# Editing a nanobody against a bacterial GIY-YIG domain-containing protein

Target, a bacterial GIY-YIG domain-containing protein: MFYVYILKSKKDGLCYIGSTNDLKNRFKEHNNGSVFSTKARRPFELIYYEAYKSDHDARKREKNLKLRSKAFAQLKQRIYESLQ

Starting nanobody binder, numbered sequentially along the chain: EVQLVESGGGLVQAGGSLRLSCAASGRTSIIDSIGWFRQAPGKERTFVARIVWDSGKTYYADSVKGRFTISRDNAKNTVYLQMNSLKPEDTAIYYCAAVSKDRFGDKYGYWGQGTQVTVSS

Predicted complex (target, then binder):
Amino acid sequence: MFYVYILKSKKDGLCYIGSTNDLKNRFKEHNNGSVFSTKARRPFELIYYEAYKSDHDARKREKNLKLRSKAFAQLKQRIYESLQ
Amino acid sequence: EVQLVESGGGLVQAGGSLRLSCAASGRTSIIDSIGWFRQAPGKERTFVARIVWDSGKTYYADSVKGRFTISRDNAKNTVYLQMNSLKPEDTAIYYCAAVSKDRFGDKYGYWGQGTQVTVSS
């Protein structure tokens, strides 16, 4: 399975969107400082994920959430409580 | 279109205080939050503080917690950074930046030009 996930930084309160085939391990990597792009924003909370059979479908969803403000805005309304 | 203008920077001795202002103009209804960042010479720009426009919720970098306070005046579309107990390592160019509600998600899409803060020992 391929996952699209959202982390919330406890430091700055903003989200990070990513994709992976190993969500447990990737979440640990973000929080132990192994990911350069997110190291300064630790610690993170995993607040949401979606699972896809297709890597292509997961990457398309990730791209849409990052690049299309409507897609991300609609998701934020759906997971409002998780973002608090 | 959002414009941000910083003011209030200057030279101050260690232990002193400064108050920075970030005035927002233009389509301010699209602002989700305002943050402050700083960049020391030869260093990467780093997060300082953030305030959510509607709720007033605040976030601080560990290095400034307890010394800096971010606040807002929604009537004036202005965000303030009160900096107390200043140290030489606080010396940097300070930038304000806005996260919009629109198409870039949780990214800072609008930046001011910066204001210099210099803390002498």
């Amino acid at each position: 399975m391929f996952y699209v996930y959202i982390l919330k930084s406890k430091k700055d309160g903003l989200c990070y969107i990513g994709s992976t085939n190993d969500l447990k391990n990737r979440f640990k990597e973000h929080n132990n400082g192994s990911v350069f792009s997110t190291k300064a924003r630790r610690p993170f909370e995993l607040i949401y994920y979606e699972a896809y059979k297709s890597d292509h479908d997961a990457r398309k969803r990730e791209k849409n959430l990052k690049l299309r403000s409507k897609a991300f805005a609609q998701l934020k309304q759906r997971i409002y409580e998780s973002l608090q | 279109e959002v414009q941000l203008v910083e003011s209030g920077g200057g030279l101050v001795q260690a232990g002193g205080s400064l108050r920075l202002s970030c005035a927002a103009s233009g389509r301010t209804s699209i602002i989700d939050s305002i943050g402050w960042f700083r960049q020391a010479p030869g260093k990467e720009r780093t997060f300082v503080a953030r305030i959510v426009w509607d709720s007033g919720k605040t976030y601080y970098a560990d290095s400034v917690k307890g010394r800096f306070t971010i606040s807002r005046d929604n009537a004036k579309n202005t965000v303030y950074l009160q900096m107390n107990s200043l140290k030489p390592e606080d010396t940097a160019i300070y930038y304000c930046a806005a996260v919009s509600k629109d198409r870039f998600g949780d990214k800072y899409g609008y930046w001011g030009q910066g204001t210099q803060v210099t803390v002498s020992s």

Every structure and binding effect described here was predicted by computation, and none was measured.

## CDR3 and the target surface around L14, C15 and F72

Trial 1 changed D to I at position 106 of the binder, and the predicted hold on the target became far looser. D106 had rested against target L14, C15 and F72, hydrogen-bonded to the C15 backbone and formed a salt bridge with K76. The variant could not be placed reliably on the target. An isoleucine side chain can make neither polar interaction, which may explain the loss. The starting design remained the parent sequence.

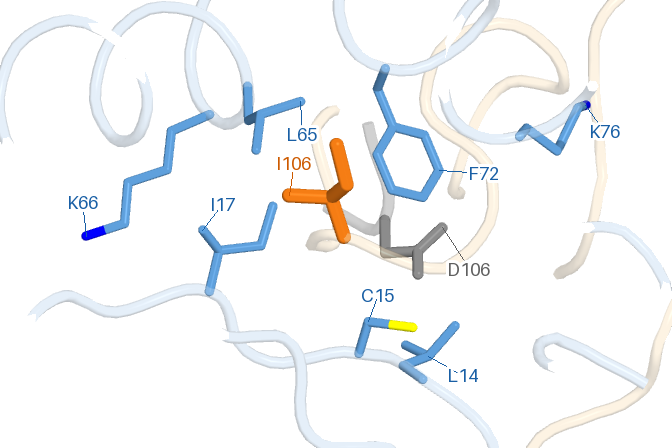
D to I at position 106 near target L14, C15, F72 and K76, with the old side chain gray, the new one orange and target residues blue. Each close-up shows one of several predicted models, with close polar atoms joined by dashes; the description keeps to bonds found in a majority of the models.

In trial 2, the variant with R to Y at position 103 was predicted to bind about as tightly as the parent sequence. R103 had only grazed target S69, and the tyrosine only grazed R68. Such marginal contact probably gave neither charge nor ring much to contribute, and the edit was not kept.

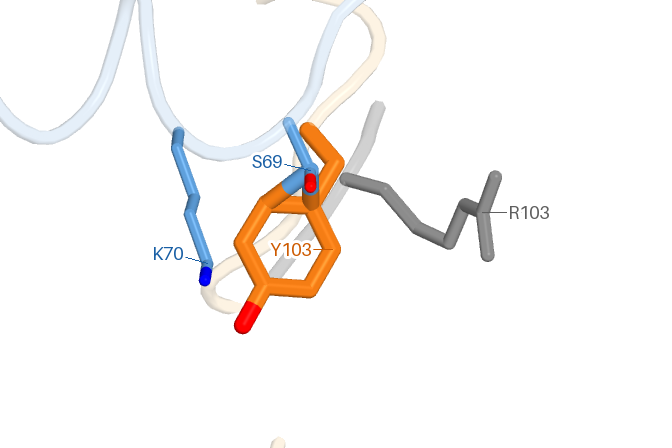
R to Y at position 103, with target S69 and K70.

With S to D at position 100, in trial 3, modelled binding was essentially unaffected. Neither residue made lasting contact with the target, so the added negative charge apparently found no partner. S100 stayed.

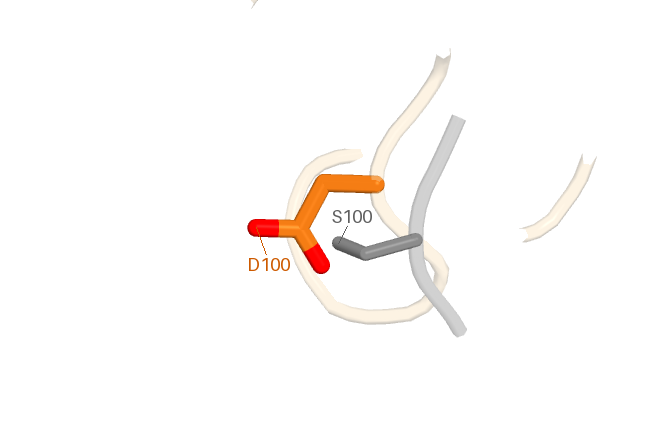
S to D at position 100, with no target residue near enough to draw.

Trial 4 combined D to E at position 106 with Y to K at position 108, and our model estimated that the pair greatly diminished binding. D106 had supplied polar links to target C15 and K76, while Y108 had lain against L14. The variant had no dependable pose. A longer acid could have disturbed those links, and lysine could have spoiled the hydrophobic contact, but this trial could not separate the two. Both were discarded.

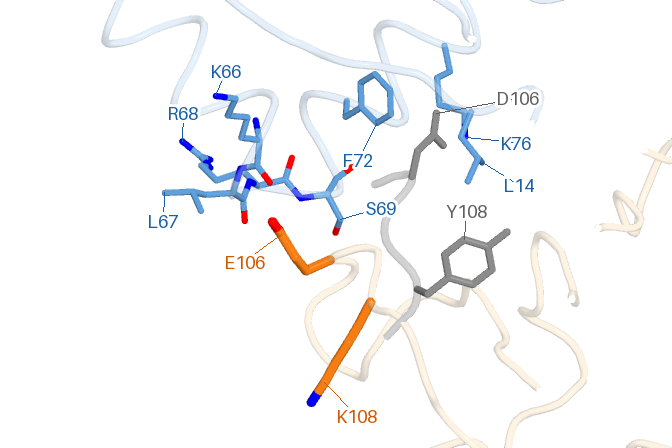
D to E at position 106 and Y to K at position 108, overlaid on the earlier pose near target L14, K66, F72 and K76.

## CDR2 and CDR3 along target K11 to C15

Carrying R to M at position 50, the binder of trial 5 formed a far weaker predicted interaction than the parent sequence. R50 had hydrogen-bonded to the backbone of target D12 and leaned on L14, whereas the variant found no convincing placement. Methionine offers a long nonpolar chain but cannot donate that hydrogen bond, which suggested that packing alone was insufficient. The edit was dropped.

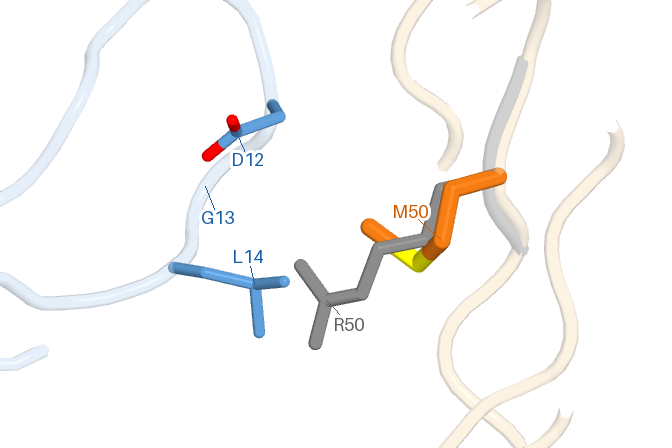
R to M at position 50, overlaid on the earlier pose beside target D12, G13 and L14.

In trial 6, Y to K at position 108 on its own severely hindered predicted binding. With the ring that had covered target L14 gone, the complex could not be modelled with confidence. A flexible, charged side chain was probably a poor partner for leucine. This rejected edit was enough to account for trial 4, leaving the effect of glutamate at binder position 106 unknown.

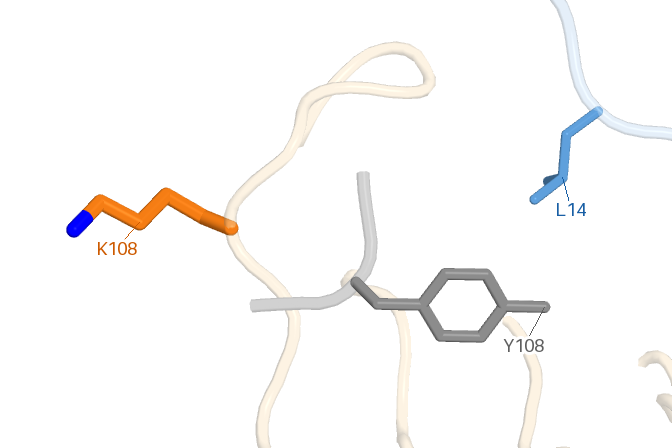
Y to K at position 108, overlaid on the earlier pose beside target L14.

Trial 7 changed Y to F at position 59 and G to W at position 105, and the computed grip on the target was far looser. Y59 had lain across target K11, D12 and G13, while G105 had just brushed F72. No trustworthy pose emerged for the variant. The missing hydroxyl, the bulk of tryptophan or both could have been responsible, and neither edit was retained.

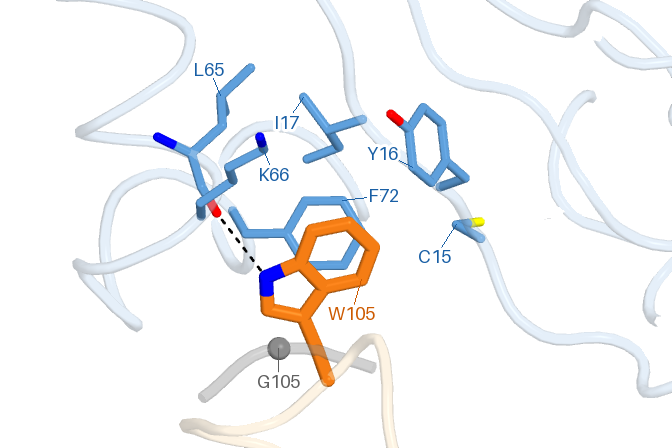
G to W at position 105, with target C15, Y16, I17, L65, K66 and F72.

In trial 8, the variant with R to K at position 50 was predicted to bind far less tightly than the parent sequence. Arginine's contacts with target D12 and L14 gave way to an uncertain placement, even though the positive charge was preserved. Together with the methionine result, this suggested a need for arginine's reach and flat, hydrogen-bonding guanidinium group. R50 stayed.

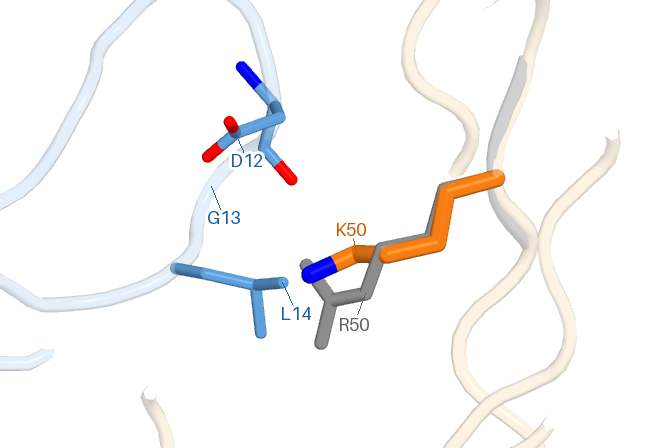
R to K at position 50, overlaid on the earlier pose beside target D12, G13 and L14.

## CDR3 between the target strand and helices

With G to P at position 105, in trial 9, predicted binding improved. Where glycine had hardly reached target F72, proline nestled against both C15 and F72, and its backbone hydrogen-bonded to that of C15. Proline adds nonpolar surface and restricts the backbone, so it may have held the loop in a shape suited to the target strand. This variant became the parent sequence.

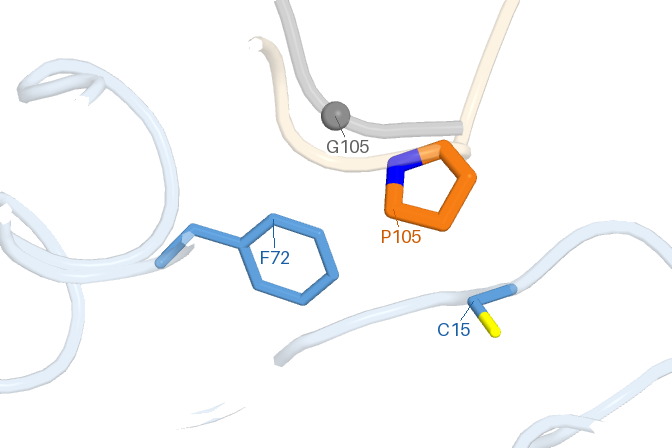
G to P at position 105 near target C15 and F72, with the old binder overlaid on the new pose.

Trial 10 paired F to S at position 104 with Y to N at position 108, which our model estimated to diminish binding sharply. In the new parent sequence, F104 sat among target I6, C15, Y16, I17, K66 and F72. Serine made only a hydrogen bond to the K66 backbone, and asparagine lost tyrosine's contact with L14. Elsewhere, binder D32 gained a salt bridge with target K76 and binder R50 met target G13, evidently without compensating. Lost aromatic packing was a plausible cause, though neither edit could be singled out. Both were dropped.

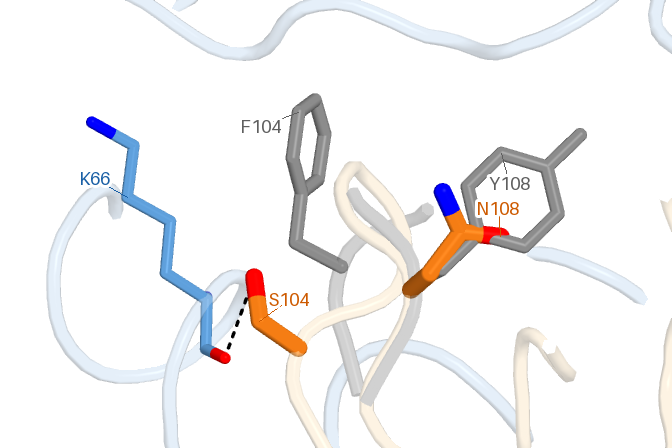
F to S at position 104 and Y to N at position 108, with target K66 and the old binder overlaid on the new pose.

Carrying F to I at position 104, the binder of trial 11 formed a predicted interaction that roughly matched that of the parent sequence. Isoleucine merely skimmed target K66 and L67, giving up phenylalanine's broad packing, so the contacts did not explain the result. F104 was retained, but seemed less essential than it looked.

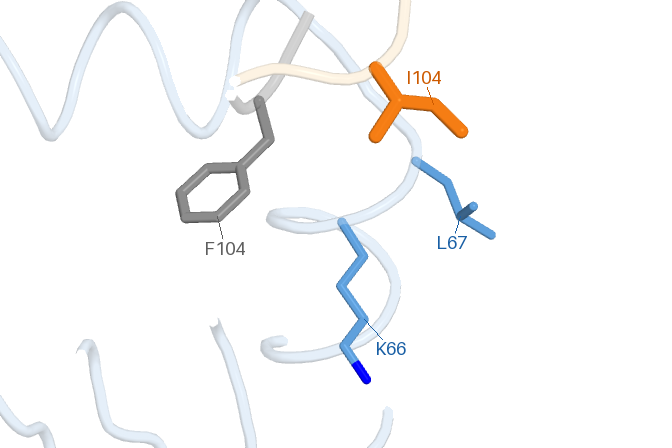
F to I at position 104 near target K66 and L67, with the old binder overlaid on the new pose.

In trial 12, P to L at position 105 was about neutral for computed binding. Leucine stopped packing against target C15 but kept the backbone hydrogen bond to it and the contact with F72. Those shared interactions may therefore have mattered more than proline's particular rigidity. P105 stayed.

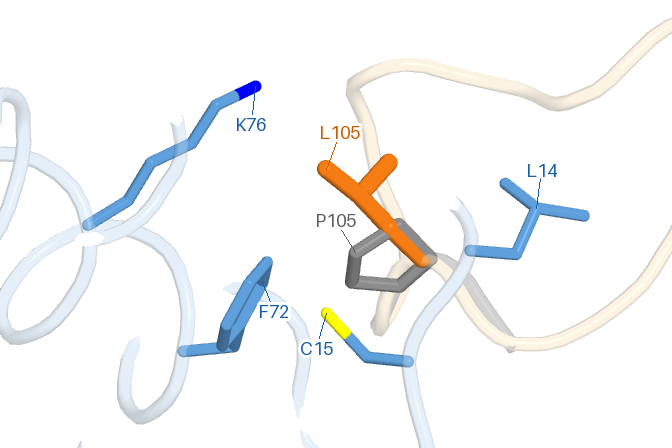
P to L at position 105, with target L14, C15, F72 and K76.

Trial 13 changed Y to G at position 108, and the predicted hold was far looser. Glycine made no stable contact where tyrosine had met target L14, and binder P105 also came away from target F72. The tyrosine thus appeared both to cover L14 and to support the neighbouring loop. The edit was rejected.

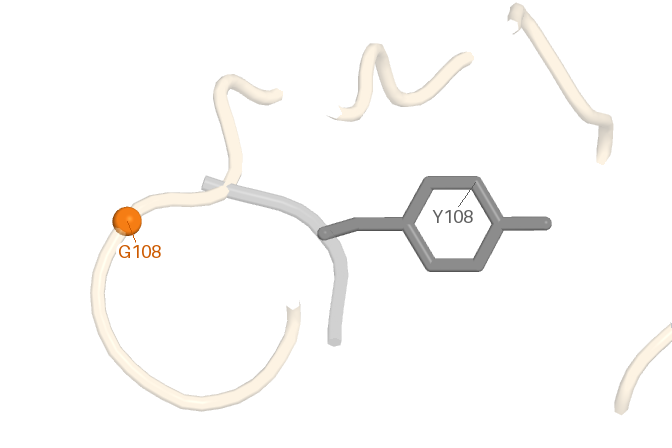
Y to G at position 108, with the old binder overlaid on the new pose and no target residue near enough to draw.

## CDR2, CDR3 and the surroundings of the target K11 to G13 loop

In trial 14, the variant with Y to T at position 59 and V to I at position 99 was predicted to bind far less tightly than the parent sequence. Y59 had covered target K11 to G13 and V99 had touched L14, but the variant had no reliable pose. Threonine may have been too short, or isoleucine too large. Their effects were not separated, and both were discarded.

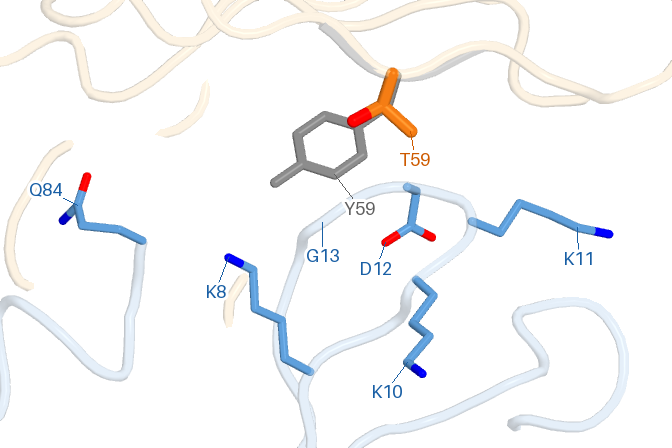
Y to T at position 59, overlaid on the earlier pose near target K8, K10, K11, D12, G13 and Q84.

With W to L at position 53, in trial 15, modelled binding improved. Neither residue at this CDR2 position touched the target consistently, so the contacts offered no explanation, although an indirect effect on loop shape was possible. L53 joined P105 in the parent sequence.

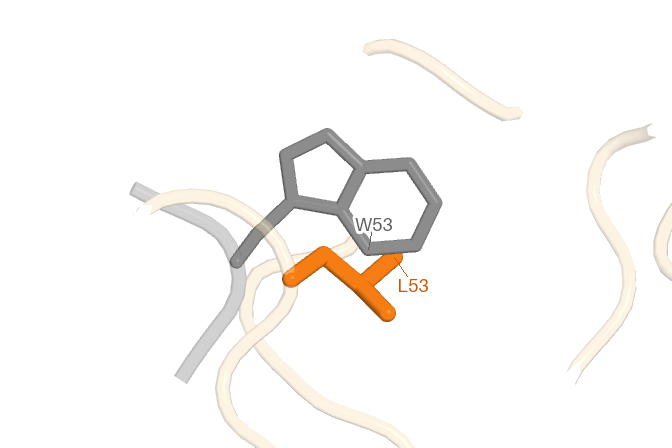
W to L at position 53, with no target residue near enough to draw.

For trial 16, our model estimated that Y to N at position 59 greatly diminished binding. Tyrosine had spanned target K11, D12 and G13, whereas asparagine scarcely reached G13. Binder R50 also lost its hydrogen bond to target D12 and its packing against L14. Binder K57 gained contact with target Q84, and binder Y108 a hydrogen bond to the target D12 backbone, but these apparently fell short. The ring probably helped seat R50 as well as covering the loop, and Y59 stayed.

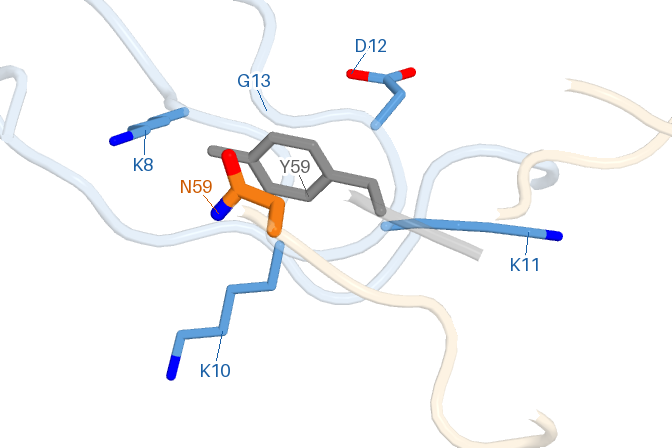
Y to N at position 59, with target K8, K10, K11, D12 and G13.

Carrying D to Y at position 102 and G to S at position 109, the binder of trial 17 formed a stronger predicted interaction than the parent sequence. Position 102 only brushed target S69 before and after, and position 109 had no persistent contact in either form. The contacts did not account for the gain, and neither CDR3 edit could be credited alone. Both were kept.

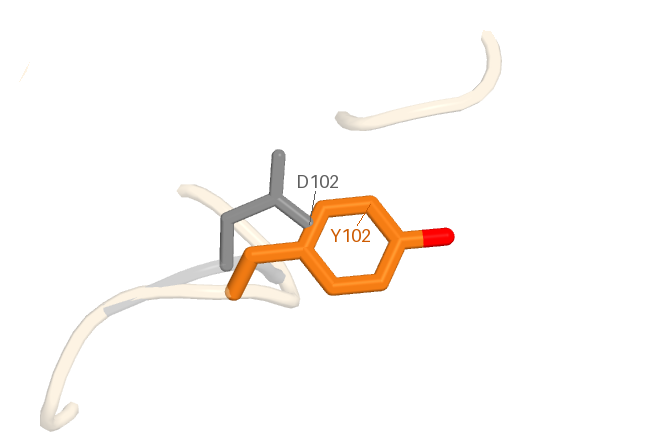
D to Y at position 102, with no target residue near enough to draw.

## The whole interface

The best design carried W to L at position 53, D to Y at position 102, G to P at position 105 and G to S at position 109. Its predicted binding was far better than that of the starting design, and its interface was modelled with confidence.

Its sequence: EVQLVESGGGLVQAGGSLRLSCAASGRTSIIDSIGWFRQAPGKERTFVARIVLDSGKTYYADSVKGRFTISRDNAKNTVYLQMNSLKPEDTAIYYCAAVSKYRFPDKYSYWGQGTQVTVSS

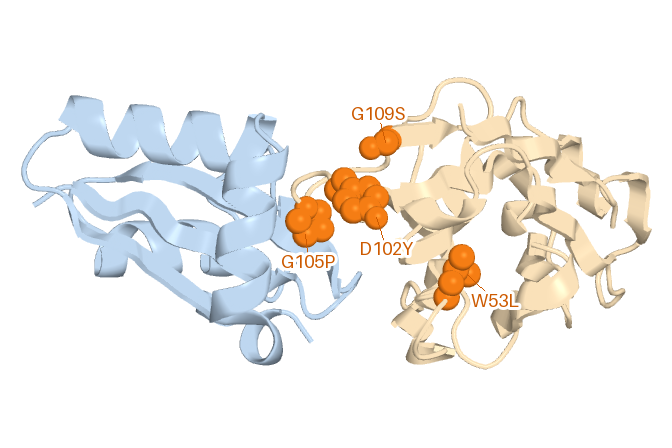
The final complex, with the target pale blue, the binder pale orange and side chains that differ from the start as orange spheres.

Along target K11 to L14, the predictions favored arginine at binder position 50 to reach the D12 backbone, tyrosine at 59 to cover the loop, and tyrosine at 108 against L14. Binder F47 and V99 added packing, though neither was tested alone.

At target C15 and F72, they favored a moderately sized nonpolar residue at binder position 105, proline or leucine, with a backbone hydrogen bond to C15. They also favored aspartate over isoleucine at 106, whose salt bridge partner was target K76 at the start and K66 at the end. Binder position 104 accepted phenylalanine or isoleucine, and the peripheral edits at 53 and jointly at 102 and 109 helped for reasons the contacts did not reveal.

The predictions argued against methionine or lysine at binder position 50, asparagine at 59, isoleucine at 106, and lysine or glycine at 108. They favored preserving those anchors while refining the loops around them.